Client: My target is the large ribosomal subunit protein uL29c from fabids, and I have a minibinder of 93 residues.

Target: MSTQQINQEVVDLKGDLLMLLLQKSVRNEFKSSEFRRMRKRVARMLTVKREREIEEGINKRLSRKLDKKWKKSIVVRPPPSLKKLQEEEAAEAAKAEKAA

Starting binder: SERARRILRRMRRLLQQMGALDRRMSVVMQQINITIAQIEFIRADRRRSRAERNRIADQLYAILRQLDRRMDRLYRQYQQLSRQFDRLAAILM

In silico complex, binder last:
């Protein structure tokens, strides 16, 4: 292996490293921001739930007991129109991937 | 040079694993968004009694808590892989 071949291999490896560093940096910046926004939305929704419970006189102990009851029920019955629309959008996306 | 190629391959595999977690997190994020929309729809549904609206909403709030916990776990796993990637990158720099 010539000196020029060794030097070219080093240049190639450094290029590969820089590409991986860039890909990782862009991914992490976006993911952290996305996660933070999601946590704020969820916190806002749970505050609304707690305010309703306070209006109804539900204390914290009873609230935790009721949450466990609903968790064990495992039944989700979303409004049909919203769930159906999301399922149709997912099905259309899947069909487009297969047709391509 | 051979050691460097092995480290780069490990770094590439870590990015692939982070990509898989990213896809799983995207699915959970979509489920969270749908659950939030369902809660908002039910709270505004004037055709249902207040008791029925609250009963349905409480089921959705419990699911939202579960999804939030799952997202936290996925994000912690993602951060773990990110730190492993950074340690390997430091060896090559």
């Amino acid at each position: 292996m010539s000196t020029q071949q060794i030097n070219q291999e080093v240049v190639d490896l450094k290029g590969d490293l820089l590409m991986l560093l860039l890909q990782k940096s862009v991914r992490n910046e976006f993911k952290s921001s996305e996660f933070r926004r999601m946590r704020k939305r969820v916190a806002r929704m749970l505050t609304v739930k707690r305010e309703r419970e306070i209006e109804e006189g539900i204390n914290k102990r009873l609230s935790r007991k009721l949450d466990k009851k609903w968790k064990k029920s495992i039944v989700v019955r979303p409004p049909p129109s919203l769930k159906k629309l999301q399922e149709e959008e997912a099905a259309e996306a899947a069909k487009a991937e297969k047709a391509a | 040079s051979e050691r460097a190629r092995r480290i780069l391959r490990r770094m590439r595999r870590l990015l692939q694993q982070m990509g898989a977690l990213d896809r799983r997190m995207s699915v959970v994020m979509q489920q969270i968004n749908i659950t939030i929309a369902q809660i908002e729809f039910i709270r505004a549904d004037r055709r249902r009694s207040r008791a029925e609206r609250n009963r349905i909403a409480d089921q959705l709030y419990a699911i939202l808590r579960q999804l939030d916990r799952r997202m936290d776990r996925l994000y912690r796993q993602y951060q773990q892989l990110s730190r492993q990637f950074d340690r390997l990158a430091a060896i090559l720099m």

Where do they meet?

Consultant: The binder's two helices lie along a helical stretch of the target. That site offers hydrophobic patches, around L17 and L20 and from F35 to L46, among basic residues such as K24, R27, K31, R39 and R52. All structures and binding effects here are inferred by computation, not observed. Each step is compared with the parent sequence, meaning the best design so far.

Client: What happens with Y61->F and M71->L in the binder?

Consultant: Both sit in the second helix, Y61 against target M45 and K49, and M71 against target F35 and M38. Predicted affinity is about the same, so the parent stays. The new side chains keep those partners, suggesting that neither the hydroxyl nor the sulfur is essential.

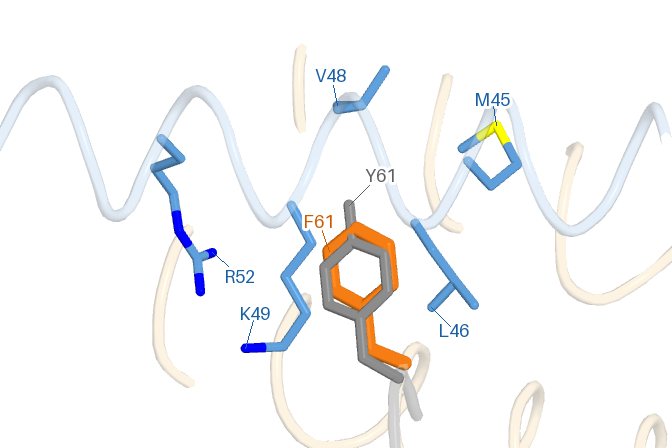
Y61->F near target M45 and K49, with the old side chain gray, the new one orange and target residues blue. Each close-up shows one of several predicted models, with close polar atoms joined by dashes; some don't hold up in repeat predictions, and the text doesn't count them.

Client: How about R10->Q, D72->H and Y78->W?

Consultant: R10 has no lasting contact, D72 forms a salt bridge with target R39, and Y78 lies against target R27 and K31 while hydrogen bonding to N28. The variant is level by the score and is not kept. Q10 stays uninvolved, H72 touches target F35 and hydrogen bonds to R39, and W78 covers tyrosine's three partners. These look like even trades.

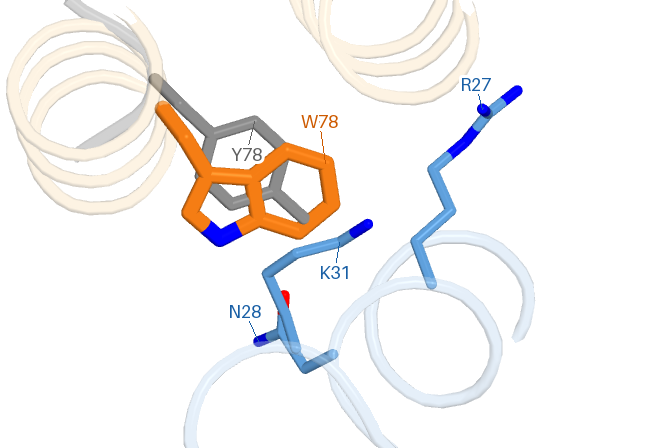
Y78->W beside target R27, N28 and K31, with the old binder overlaid on the new pose.

Client: And Y61->F with D72->K?

Consultant: Again Y61 starts on target M45 and K49, and D72 pairs with target R39. This design is predicted to bind more tightly and becomes the parent sequence. F61 keeps its partners, while K72 rests against R39 despite their like charges. Farther off, binder R5 switches its salt bridge from target E9 to D16. The local contacts don't explain the gain, and neither substitution is tested alone.

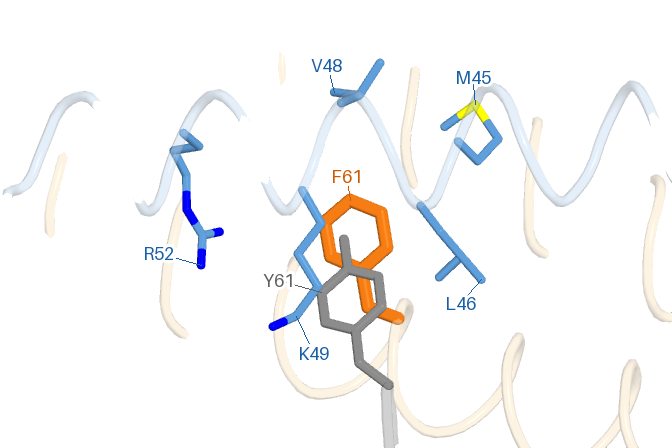
Y61->F with target M45, L46, V48, K49 and R52.

Client: What do D68->G and D86->S do?

Consultant: These second-helix aspartates form salt bridges, D68 with target R39 and D86 with target K24, and D68 also touches target V42. Predicted affinity falls sharply, so both are retained as aspartate. G68 makes no lasting contact, and S86 has only a hydrogen bond to K24. Losing two charge pairs probably hurts, and glycine may also loosen the helix.

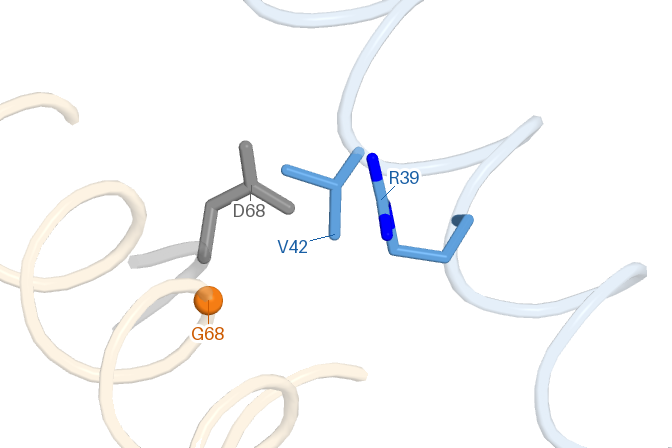
D68->G beside target R39 and V42.

Client: Suppose I make F61->S, Q66->F and Y75->R.

Consultant: F61 rests on target M45 and K49, Q66 grazes target K71, and Y75 lies over target K31, S32 and F35. The result is a far poorer predicted binder and is dropped. It has no reliable placement on the target, so new contacts can't be described. Removing two aromatic rings from the interface is a plausible cause, though the three effects can't be separated.

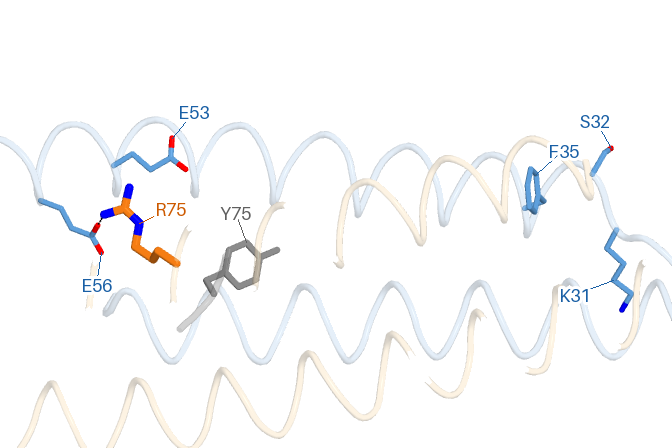
Y75->R, shown with target residues including K31, S32 and F35.

Client: What about lengthening two acids, D22->E and D58->E?

Consultant: D22, in the first helix, pairs with target R27 and K31. D58, in the second, pairs with target R52 and touches W70. The variant is expected to be a weaker binder, and the parent stands. E22 keeps the R27 bridge but trades the K31 bridge for a backbone hydrogen bond. E58 leaves R52 for target K49 and comes near the acidic E53. The added reach may spoil the charge matching.

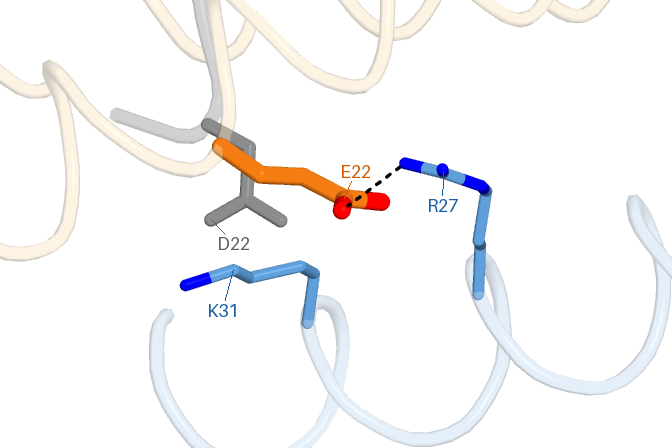
D22->E beside target R27 and K31.

Client: How do R5->K and R73->E fare?

Consultant: R5, near the binder's N-terminus, touches target L13 and pairs with D16, while R73 has no regular partner. Predicted affinity hardly moves, and neither is adopted. K5 pairs with target E9 instead, and E73 remains unengaged. One salt bridge seems to stand in for another.

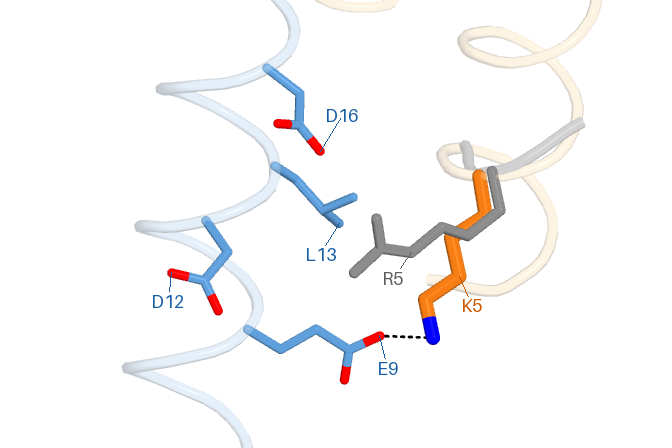
R5->K with target E9, D12, L13 and D16.

Client: And R5->E together with I63->V?

Consultant: R5 again starts at target L13 and D16, and I63 only brushes target I74. The variant is predicted to bind about as tightly, leaving the parent in place. E5 loses the bridge and just skims L13, while V63 meets target L82. A positive charge at binder position 5 appears dispensable, although new contacts with the target's C-terminal region could be compensating.

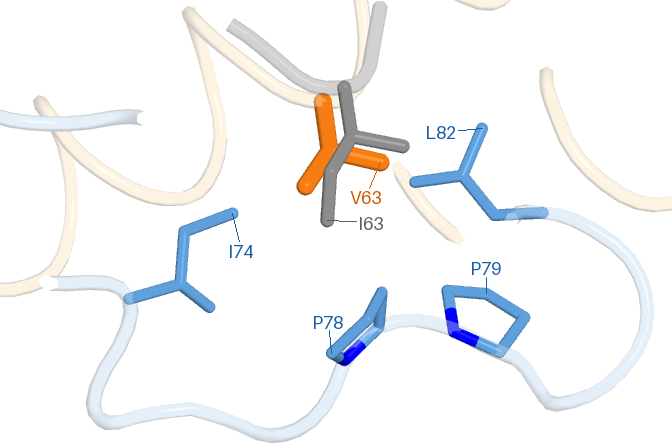
I63->V with target I74, P78, P79 and L82.

Client: What comes of R65->L and M71->L?

Consultant: R65 touches target L46 and pairs with D67, but also sits near the positive K49. M71 contacts target F35. Predicted affinity rises, and both substitutions enter the parent sequence. L65 lies against target L46 and D67, and L71 reaches both F35 and M38. Leucine plausibly suits this hydrophobic stretch and removes the repulsion from K49. M71->L was in a neutral pair earlier, which hints at position 65 without isolating it.

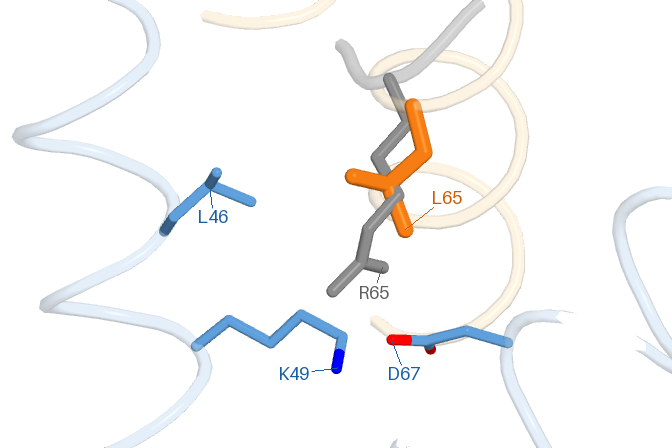
R65->L beside target L46, K49 and D67.

Client: What about R5->Q and S82->E?

Consultant: In this parent, R5 touches target L13, and S82 hydrogen bonds to target K24. The pair is inferior by the score and is set aside. Q5 still touches L13. E82 gains a salt bridge to K24 and a hydrogen bond to target N28, while binder Y78 loses its own bond to N28. Glutamate may be competing with that neighbor, but the contacts give no clear explanation.

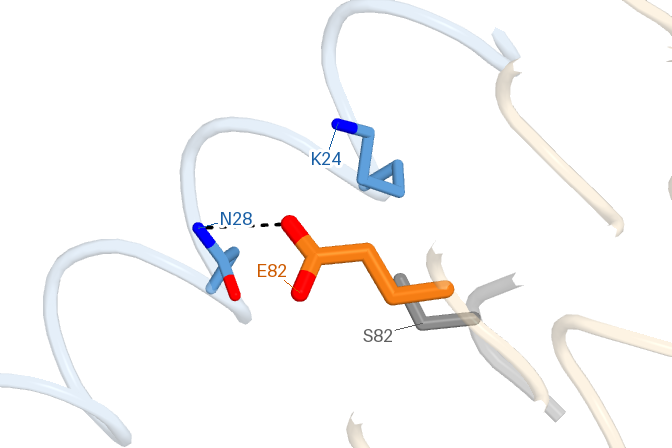
S82->E beside target K24 and N28.

Client: Suppose I try D68->Q and R69->D.

Consultant: D68 pairs with target R39 and touches V42, and R69 lies against the like-charged target K71. This variant is predicted to bind far more weakly and is discarded. No trustworthy pose emerges. Glutamine would give up the charge pairing with R39, which may be part of the cause, but the neighboring charge reversal could matter too.

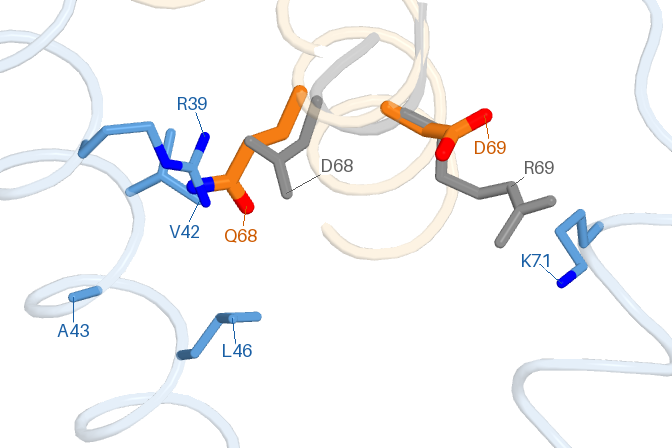
D68->Q and R69->D overlaid on the earlier design's pose, with target R39, V42 and K71.

Client: How about D22->E, S26->D and A57->M?

Consultant: D22 bridges to target R27 and K31, S26 barely reaches K31, and A57 barely reaches target R52. The trio is expected to be a stronger binder and is the new parent sequence. E22 pairs with R27, D26 takes over K31 despite the nearby target E34, and M57 lies along R52. Each basic residue now has its own acid, which may be why E22 fares better here than alongside D58->E. Methionine's added contact could also contribute.

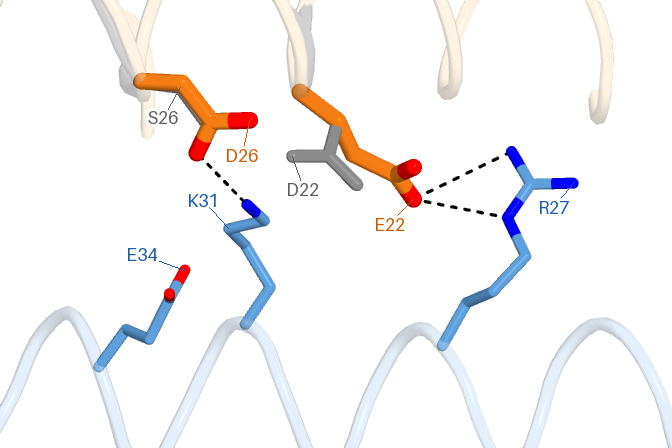
D22->E and S26->D with target R27, K31 and E34, with the old binder overlaid on the new pose.

Client: What do R5->K and M57->I do?

Consultant: R5 rests on target L13, and M57 on target R52. Predicted affinity is essentially unchanged, so the parent remains. K5 pairs with target E9, and I57 still contacts R52. Either hydrophobic side chain seems able to lie along the arginine's nonpolar stem.

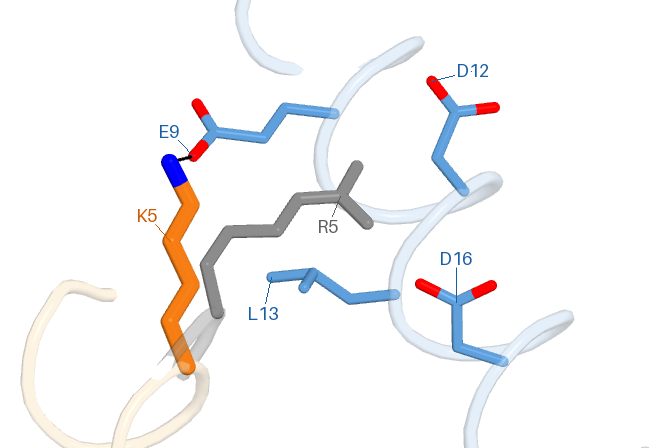
R5->K near target E9, L13 and D16.

Client: And D68->W with K72->Q?

Consultant: D68 engages target R39 and V42, while K72 lies on target F35 and R39. The variant is an equally good predicted binder, near enough, and is not taken up. The pose shifts, with W68 spreading over target F35, M38, R39 and V42, and Q72 touching F35. Broad packing may repay the lost salt bridge, as glycine could not and glutamine perhaps does not. Removing the positive charge beside R39 may help as well.

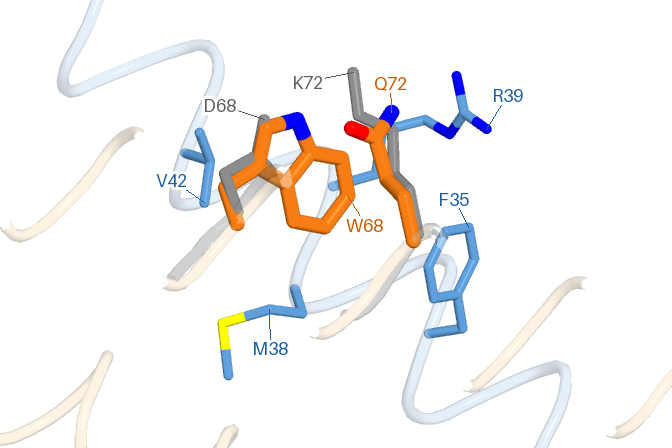
D68->W and K72->Q with target F35, M38, R39 and V42, with the old binder overlaid on the new pose.

Client: What happens with E22->I, I36->M and M93->L?

Consultant: E22 pairs with target R27 and touches K31, I36 contacts target R41 and M45, and the terminal M93 touches target L21. Predicted affinity falls steeply, and all three are rejected. I22 keeps its neighbors but cannot form the bridge, M36 keeps the same partners, and L93 moves to target L17. The lost charge pair is the most obvious suspect, though it isn't tested separately.

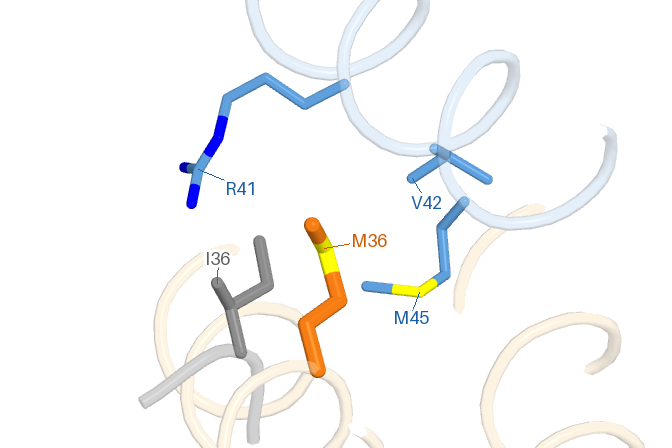
I36->M beside target R41, V42 and M45.

Client: How about L8->G, R24->Y and Q66->W?

Consultant: L8 sits on target D16 and L17, R24 pairs with target E92, and Q66 grazes target L82 and Q86. This is a poorer predicted binder, so the parent holds. In a shifted pose, G8 just brushes target L20, Y24 meets target L82 and L85, and W66 meets target I74. Those contacts may not make up for leucine's lost packing and a helix weakened by glycine.

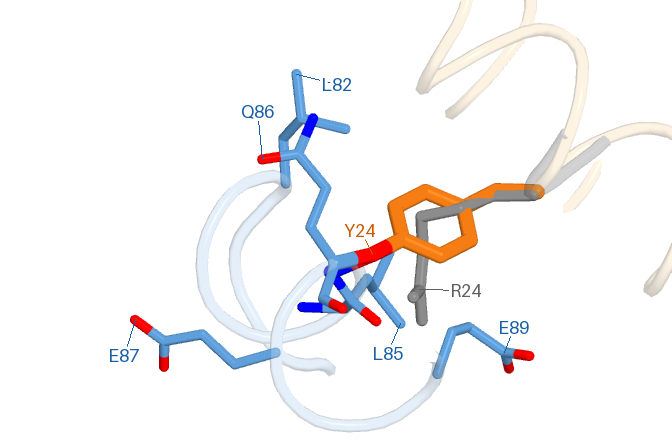
R24->Y with target L82, L85, Q86 and E89, with the old binder overlaid on the new pose.

Client: And I63->R with Y75->L?

Consultant: I63 has no consistent contact here, while Y75 hydrogen bonds to target S32 and lies on S32 and F35. The variant is far inferior by the score and goes no further. R63 finds no partner, L75 keeps only F35, and binder L71 and Y78 lose packing nearby. Tyrosine's ring and hydroxyl probably support this patch, which fits the earlier loss involving Y75->R, though both steps carry other substitutions.

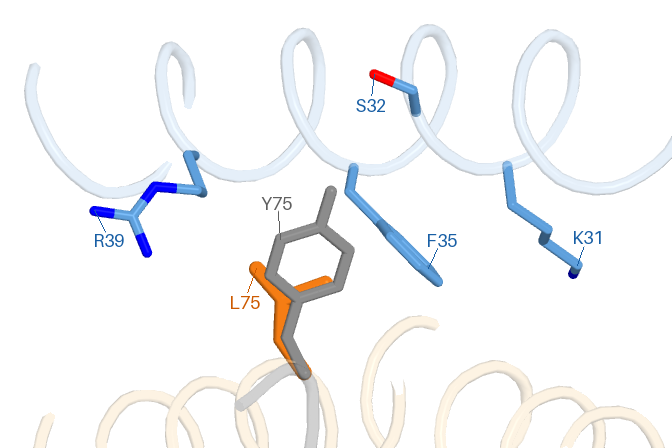
Y75->L with target K31, S32, F35 and R39.

Client: What about R24->Y and N33->L?

Consultant: Both are in the first helix, where R24 pairs with target E92 and N33 hydrogen bonds to target R41. The variant is expected to be a comparable binder, and the parent is kept. Y24 has no stable contact, and L33 rests on target M38 and R41. The E92 bridge therefore seems dispensable, which points toward L8->G or Q66->W in the earlier loss.

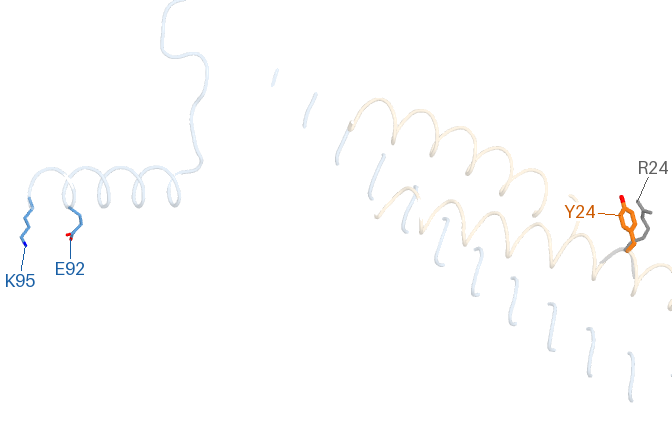
R24->Y with target E92 and K95.

Client: Which design is best overall?

Consultant: The one carrying D22->E, S26->D, A57->M, Y61->F, R65->L, M71->L and D72->K. It is predicted to bind far more tightly than the starting design, with a confidently modelled interface.

Final binder: SERARRILRRMRRLLQQMGALERRMDVVMQQINITIAQIEFIRADRRRSRAERNRIMDQLFAILLQLDRRLKRLYRQYQQLSRQFDRLAAILM

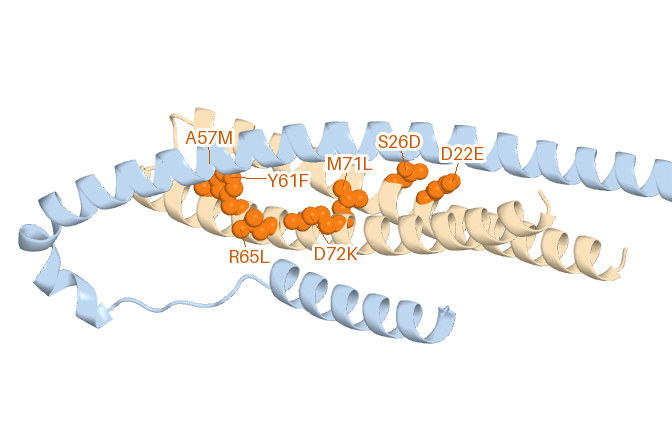
The whole final complex, with the target pale blue, the binder pale orange and side chains that differ from the start as orange spheres.

Client: So what does this target want from a binder?

Consultant: The predictions favor hydrophobic side chains along its helix: binder L8 and F85 at the patch from target L17 to L21, F61 and L65 at target M45 and L46, and L71 and Y75 around target F35, with the tyrosine also bonding to S32. They favor acids facing its basic residues: binder E22 for target R27, D26 for K31, D58 for R52, D68 for R39 and D86 for K24. Tryptophan at 68 is tolerated alongside Q72, and binder positions 5, 24 and 33 look more permissive.

Because substitutions come in groups, individual roles remain inferences. Still, the predictions argue against glycine at helical contacts, replacing the rings at 61 and 75 with nonaromatic side chains, and removing paired acids without compensation. They also caution against assuming that an extra salt bridge helps, as the step with E82 shows.